# Tuning a minibinder against a Hyphomonas relaxase

The starting design is an 87-residue helical minibinder that lays three helices against its target, a relaxase from Hyphomonas (possibly just one domain of it). All structures and binding outcomes here, however plausible, are computed rather than measured.

Target sequence: MIGLASRGKSFGGLTGYLLAGSDRKTPERVDWVATRNLASDNPDVAPHIMKATAAQSKRVQKPVYHLIISWDETDAPEPSQMADVMDKSLERLGLSEHQALYVAHNDTGHKHLHAMINRVDEETGKAWEGKHDRHLLRDVLIEQEREYGWQETPKRSRGKQRSKTKQELAIATRESRDPGRHMGKERSKKLRADLRHSFETSVDWADLDERLNRRGLDLKTSGNGIRVFDGGTYAKLSEVLPPKMNAKKLHNKLGDFAKFQEKRESRRMGSKLKRKRTRKRARERDLDD

Starting binder: DDEEDLELLERVVARAMKGYHEDPDAMIELMAMMLYVLLAQNGGEFRDKIIETLRKYGASDAEIRRVEAKMDEFARYFGYDDDDDDR

A model of the two together, with the target as the first chain:
Amino acid sequence: MIGLASRGKSFGGLTGYLLAGSDRKTPERVDWVATRNLASDNPDVAPHIMKATAAQSKRVQKPVYHLIISWDETDAPEPSQMADVMDKSLERLGLSEHQALYVAHNDTGHKHLHAMINRVDEETGKAWEGKHDRHLLRDVLIEQEREYGWQETPKRSRGKQRSKTKQELAIATRESRDPGRHMGKERSKKLRADLRHSFETSVDWADLDERLNRRGLDLKTSGNGIRVFDGGTYAKLSEVLPPKMNAKKLHNKLGDFAKFQEKRESRRMGSKLKRKRTRKRARERDLDD
Amino acid sequence: DDEEDLELLERVVARAMKGYHEDPDAMIELMAMMLYVLLAQNGGEFRDKIIETLRKYGASDAEIRRVEAKMDEFARYFGYDDDDDDR
Repeated sequence: MIGLASRGKSFGGLTGYLLAGSDRKTPERVDWVATRNLASDNPDVAPHIMKATAAQSKRVQKPVYHLIISWDETDAPEPSQMADVMDKSLERLGLSEHQALYVAHNDTGHKHLHAMINRVDEETGKAWEGKHDRHLLRDVLIEQEREYGWQETPKRSRGKQRSKTKQELAIATRESRDPGRHMGKERSKKLRADLRHSFETSVDWADLDERLNRRGLDLKTSGNGIRVFDGGTYAKLSEVLPPKMNAKKLHNKLGDFAKFQEKRESRRMGSKLKRKRTRKRARERDLDD
Repeated sequence: DDEEDLELLERVVARAMKGYHEDPDAMIELMAMMLYVLLAQNGGEFRDKIIETLRKYGASDAEIRRVEAKMDEFARYFGYDDDDDDR
């Protein structure tokens, strides 16, 4: 992964670029959008809210913090995995409670995620200082490459890295489907409201899955249940259903989840094997050391 | 610091030039955004390093001018004007 950060003056300027491109004519490149610590999930409203919050600090000249994360072409992160990496980056930086807009693009062979973050804390009105932000960002991205098994960042000095055993790799593969914690009641309640239309109008599981993916969300199984992941945290599917809908009614409406899951897992397994072969070839060549 | 940012510069340009042929316009826009971020962190002297690196990875003078024009456009959006009522 490549991680970059800058400070800027304009929430509206950056949002305009992220949603429509520099010419205002490329909105189709937007793959998915998510928010953090914002009451609205509408990306067009986000810059106005964030500008108003930033006005609490009279001293801050560049209230916008812009993060870019770009994955290697051999990596295919899911939306919730991309969001998880960004969430963990913000946590490491001390920005987990700050307002943010995430915008993912699909216009190149590389997955990339932008975050527009408010340096001004909504609760305190104080601007985040960001000491050592570039170093902390590099460290957290290296950790995430190892956790997800993505292409490792080249280092100036290669530290010794303990090779995982076959058992550890098998455990990590299983754990990658269930490493999260519950997102909490407030986030679940907001997600339930935000997803109401998607649940009411989806015609099958593939349609629902696609709509959730456009919000940075992923459906994953856990035992006999289904979870909705928002970054590294989840809610049970039953917790985010419309008031008049239960799991039974949803399954009757959308069809056989097991068949949908088999098709999706087959596609995901094919992508994992392709990525493994690419990593194996890169490792065997070892040309940069 | 400077060594780390020079490494990032090399990686940004190498990656973008490797994937360039599939969608040159999208790749130039992404690369210019990332290079603008690096320039904003390191100041005006870093621009010469950016141009040198672009040439090293095979960018034409026309491609370099397009990247620089995009970087200057981003500076207007994000860095120079804080009175952006709509954008």

The binder's helix 2 lies across the target's strands, with M33, M34, V37 and L38 forming a hydrophobic stripe. Helix 1 covers target I2 and makes salt bridges to target R134, R138 and E73, while helix 4 sets aromatic rings against target L14 and Y17. Every mutation is in the binder, and each mutant is compared with the parent sequence, the best design so far.

1. If E3→D, D5→Y, E29→Q and E73→T were made, would binding suffer? D5 pairs with target R134, and E29 with target R29 while also hydrogen-bonding to target S22. Binder E3 and E73 make little or no contact. Prediction: yes, binding would suffer. Y5 still hydrogen-bonds to target R134, but Q29 keeps only a contact with target Y17, and the binder moves. Losing the salt bridges is the likely cost.

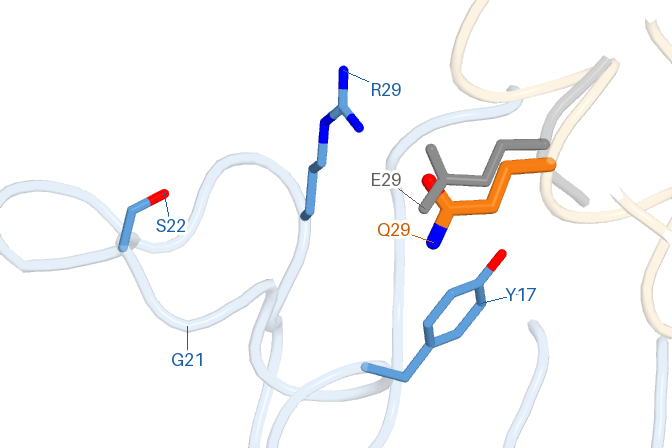
E29→Q near target Y17, S22 and R29, with the old side chain gray, the new one orange and target residues blue. Throughout, dashed lines are the polar contacts of just the one model drawn; the text goes by what most predictions agree on, which may be fewer bonds.

2. Should I prioritize M33→Y with N42→H? M33 rests against target Y17, H66 and I68, while N42 only grazes target R134. Prediction: no, deprioritize it; binding falls. Y33 hydrogen-bonds to target S6 and H66 but leaves Y17, and binder V37 loses target L4 and A5. The rigid ring may disturb a patch that flexible methionine fits, though N42→H could contribute.

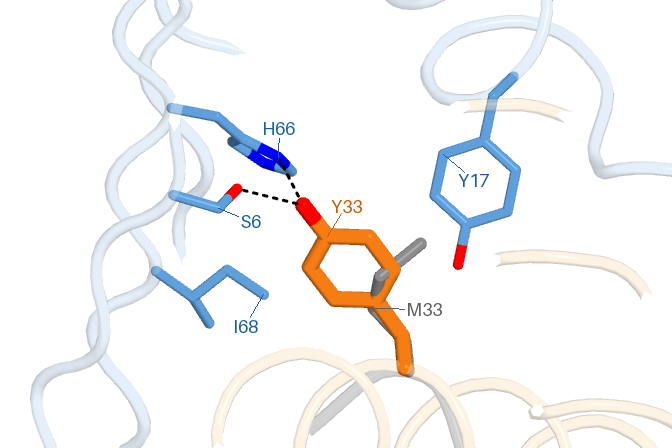
M33→Y among target S6, Y17, H66 and I68, with the old binder overlaid on the new pose.

3. How would R15→L and A26→Y change engagement with the target? R15 lies against target I2 and H110 and hydrogen-bonds to target S70 and the W71 backbone. A26 touches target D107. Prediction: they weaken engagement greatly. L15 keeps the packing without those hydrogen bonds, Y26 reaches target H105, and the binder repositions. Leucine may offer too little in return, and tyrosine may crowd the D107 loop.

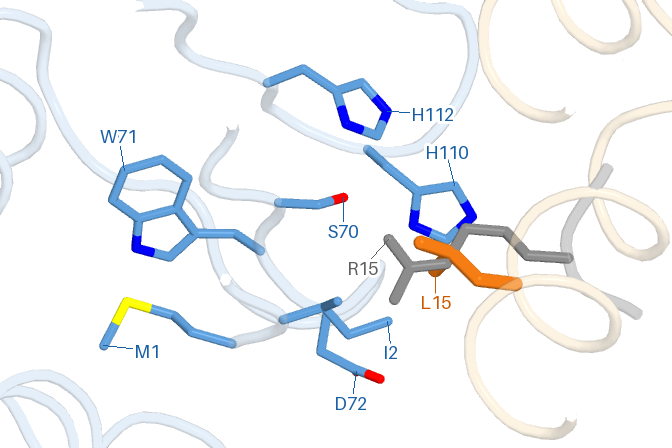
R15→L near target I2, S70, W71 and H110.

4. Where does the mutant with L30→H and Q41→I land relative to the parent sequence? L30 contacts target T108 and H112. Q41 touches target R134 and hydrogen-bonds to the target's A5 backbone. Prediction: on par, so the parent stays. In an altered pose, H30 adds a hydrogen bond to target S70 while I41 gives up the one to A5. The gain and loss may cancel.

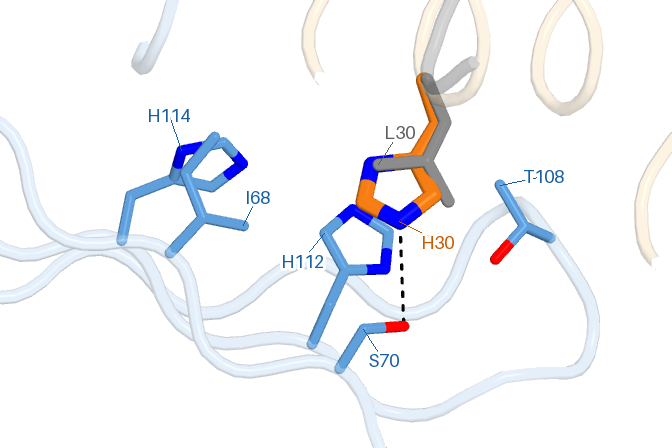
L30→H beside target S70, T108 and H112.

5. Briefly: E22→I, D23→N, A26→F and L30→I, and binding? E22 and D23 make little or no contact, A26 meets target D107, and L30 meets target T108 and H112. Prediction: they impair it severely. F26 finds no new partner, and I30 loses target T108. A second large drop with an aromatic at 26 suggests there is little room there, although neither mutant isolates that change.

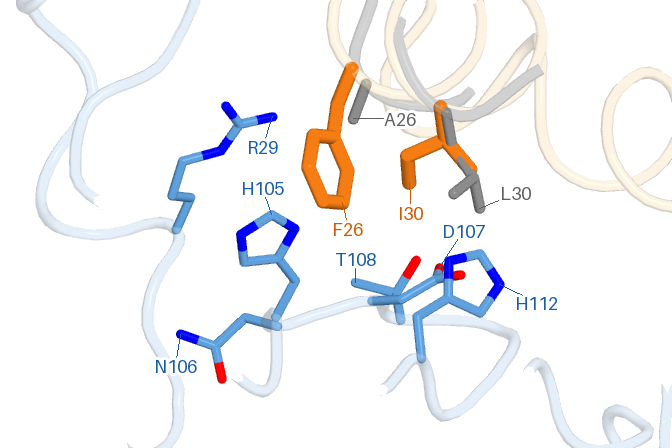
A26→F and L30→I near target D107, T108 and H112.

6. Would the binder be predicted to bind better or worse after M34→Y and D82→A? M34 nestles among target I2, L4 and I68, and D82 has no lasting contact. Prediction: worse, apparently. Y34 trades target I2 for S70, to which it hydrogen-bonds, and the binder settles differently. This hydrophobic spot probably suits a slim, flexible side chain better than a ring.

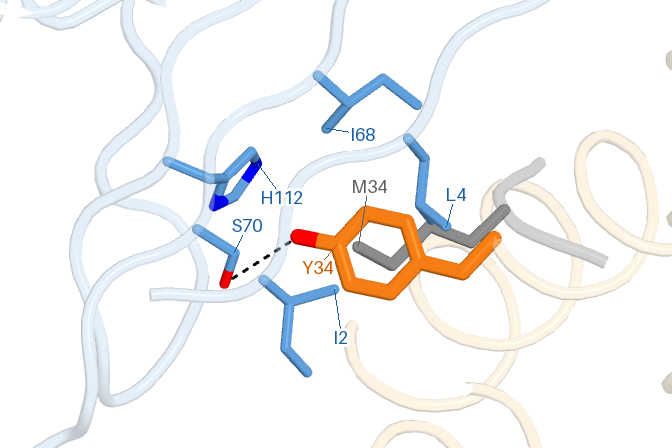
M34→Y among target I2, L4, I68 and S70.

7. If R11→K and E29→R were made, would binding suffer? R11 touches target I2 and hydrogen-bonds to the target's M1 backbone. E29 engages target Y17, S22 and R29. Prediction: yes, binding would suffer. K11 loses the backbone bond. The new arginine at 29 pairs with target D107 but sits close to the target's own R29, so repulsion probably replaces a useful attraction.

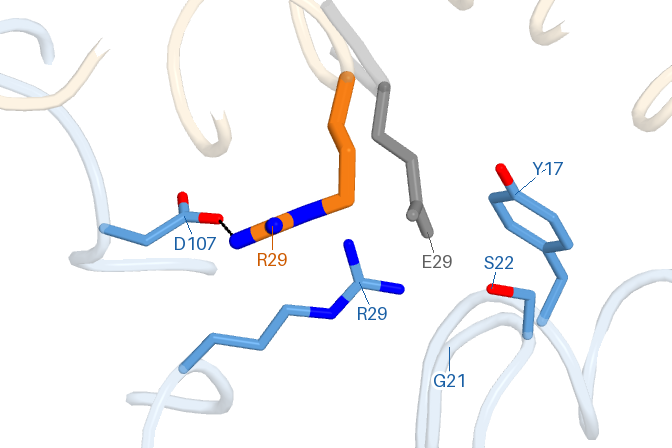
E29→R near target Y17, S22, R29 and D107.

8. Should I prioritize R15→L with R87→Y? R15 hydrogen-bonds to target S70 and W71, while R87, at the tail, has no regular partner. Prediction: no, deprioritize it; binding falls. L15 stays against target I2 and H110, with a backbone hydrogen bond to H110, but loses S70 and W71, and the binder is displaced. Since Y87 also has no partner, leucine's short reach is the likelier problem.

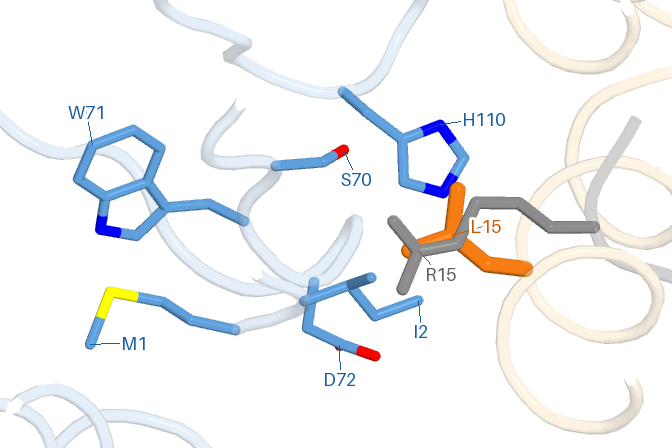
R15→L alongside target I2, S70, W71 and H110.

9. How would D23→Y, M34→W, F78→M and R87→L change engagement? M34 touches target I2, L4 and I68, and F78 covers target G13, L14 and Y17. D23 only brushes target D107, and R87 is free. Prediction: they weaken engagement. The binder reseats, with Y23 reaching target T108 and G109, and L87 reaching target H48. W34, like Y34, swaps target I2 for S70, while M78 gains target H66 but leaves G13 and Y17. Extra bulk at 34 or the lost ring at 78 could be responsible.

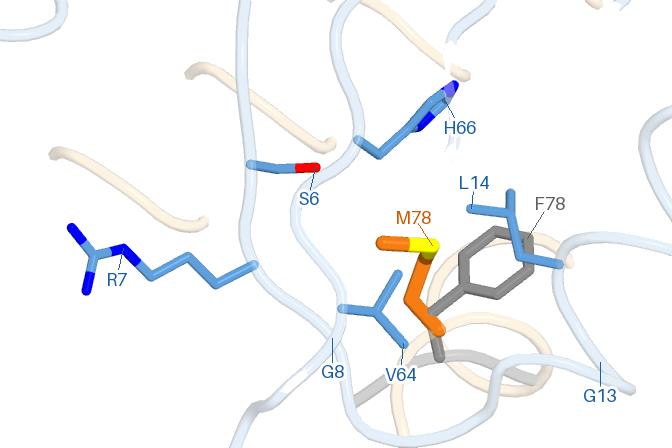
F78→M near target G13, L14 and H66.

10. Where does the mutant with E7→Q and V37→L land relative to the parent sequence? E7 skims target R156, and V37 sits on target L4, A5 and S6. Prediction: above it, and it becomes the parent sequence. Q7 remains peripheral, while L37 gives up target A5 and extends to H66 and I68. The longer side chain probably fills space over the strands that valine leaves open.

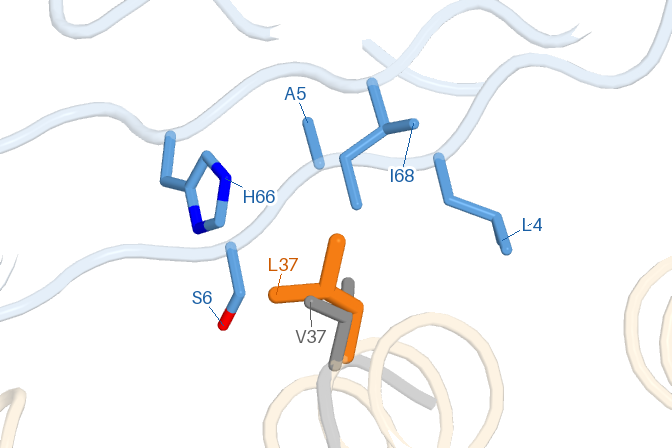
V37→L over target L4, S6, H66 and I68.

11. Briefly: R15→W, D23→N, L30→Y and Q41→R, and binding? R15 hydrogen-bonds to target S70, W71 and H110, and L30 touches target T108 and H112. Q41 meets target A5 and R134, and D23 is marginal. Prediction: they improve it, and all four carry forward. W15 drops the hydrogen bonds but spreads across target M1, I2, S70, W71, D72 and H110, a breadth leucine never achieves. Y30 adds target H110 and a hydrogen bond to S70. These rings plausibly drive the gain, since R41 brings a like charge near target R134, but no mutant separates their effects.

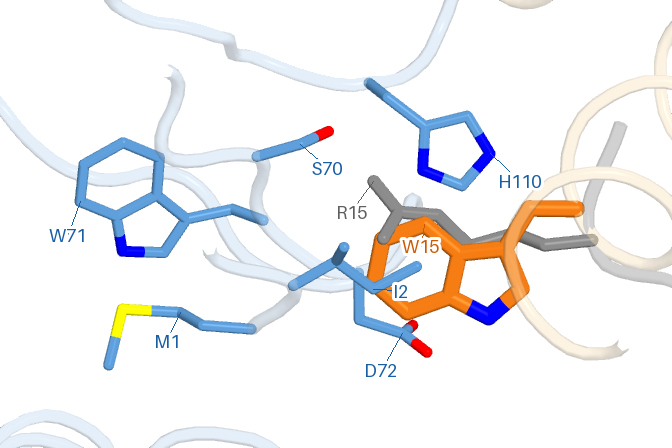
R15→W against target M1, I2, S70, W71, D72 and H110.

12. Would the binder be expected to bind better or worse after R11→M and L37→H? R11 touches target I2 and T153 and hydrogen-bonds to the target's M1 backbone. In this parent, L37 covers target L4, A5, S6, H66 and I68. Prediction: better, making this the new parent sequence. The binder adjusts, and M11 exchanges the backbone bond for contact with target P154. H37 keeps leucine's neighbors and adds hydrogen bonds to target S6 and H66. Histidine seems to suit this partly polar surface, though M11 may share the credit.

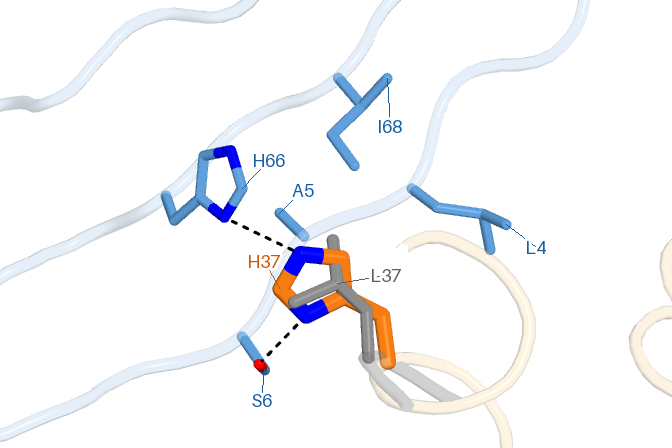
L37→H over target L4, A5, S6, H66 and I68.

13. If Y30→F, L38→D, F74→L and Y80→S were made, would binding suffer? Y30 hydrogen-bonds to target S70, L38 rests on target L4, and F74 spans target L14, Y17 and H66. Y80 has no fixed partner. Prediction: yes, binding would suffer. The binder moves and S80 gains a backbone hydrogen bond to target S10, but F30 loses S70, D38 leaves L4, and L74 retains only Y17. Any of these losses could matter.

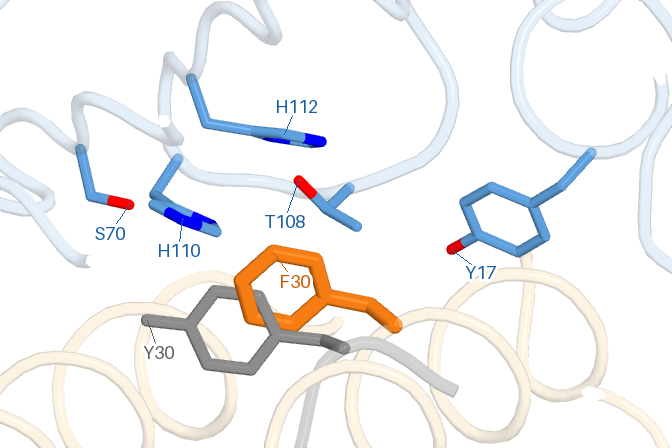
Y30→F near target S70, T108, H110 and H112.

14. Should I prioritize L38→K with D84→Q? L38 lies against target L4, and D84 makes no persistent contact. Prediction: no, deprioritize it; binding falls. K38 still reaches target L4, but the binder repositions and its F74 loses target L14 and H66. Together with the aspartate mutant, this suggests that either charge is unwelcome beside the target's leucine.

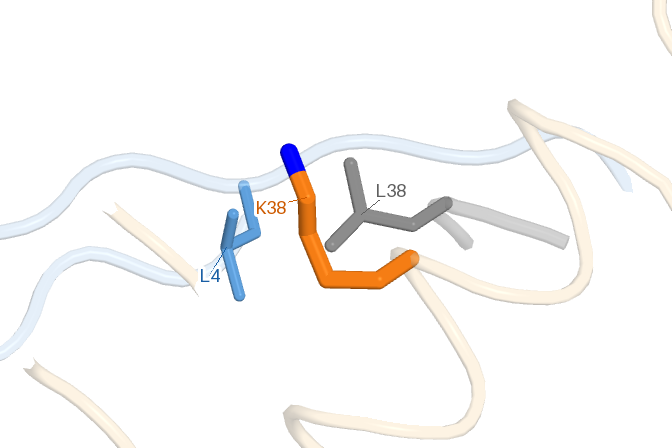
L38→K next to target L4.

15. How would M11→K, E29→L, F74→L and D85→H change engagement? M11 contacts target I2, T153 and P154, E29 bonds to target Y17 and R29, and F74 touches target L14, Y17 and H66. D85 is unengaged. Prediction: they weaken engagement sharply. In a changed pose, K11 keeps only target I2, while L29 and L74 merely touch target Y17. Losing a salt bridge and hydrophobic cover together probably explains the size of the drop.

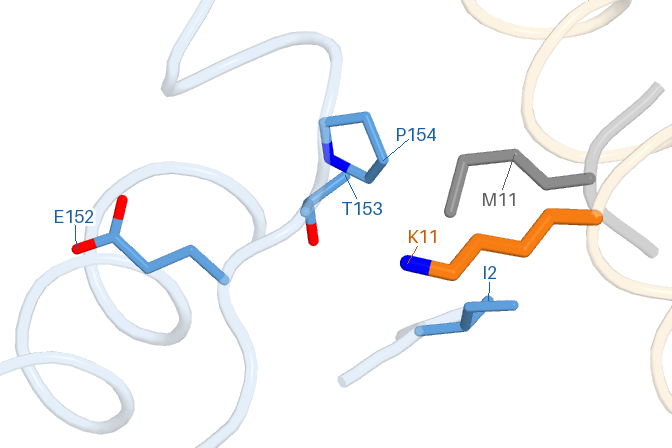
M11→K near target I2, T153 and P154.

Mutant 12 is the best design overall, predicted to bind far better than the start, with a confidently modelled interface. It carries E7→Q, R11→M, R15→W, D23→N, L30→Y, V37→H and Q41→R.

Final binder: DDEEDLQLLEMVVAWAMKGYHENPDAMIEYMAMMLYHLLARNGGEFRDKIIETLRKYGASDAEIRRVEAKMDEFARYFGYDDDDDDR

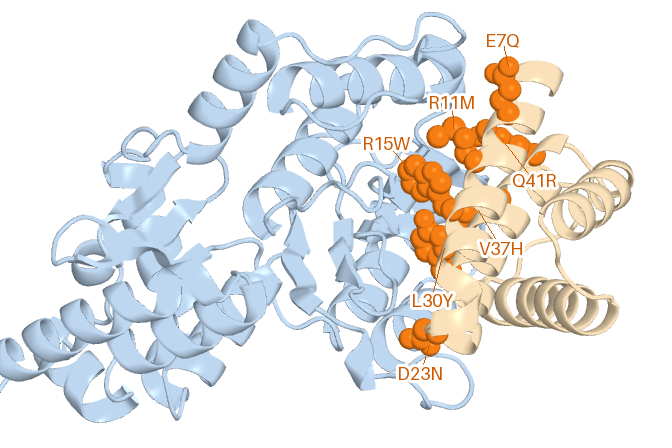
The final complex, with the target pale blue, the binder pale orange and side chains that differ from the start as orange spheres.

So what does this target want? The predictions favor a broad aromatic at binder position 15, spanning target I2, W71 and H110, with methionine nearby at 11. On helix 2 they favor rings that also hydrogen-bond: tyrosine at 30 for target S70, and histidine at 37 for target S6 and H66. Around these, they favor keeping methionines at 33 and 34, leucine at 38 and phenylalanines at 74 and 78. Acids at 4, 5 and 29 complement the target's arginines, and every mutant that replaces E29 is predicted to bind worse.

The predictions argue against aromatics at 26, 33 or 34, leucine at 15 or 74, lysine at 11 and either charge at 38. Because the mutations always come in groups, these preferences are inferences, firmest where several mutants agree.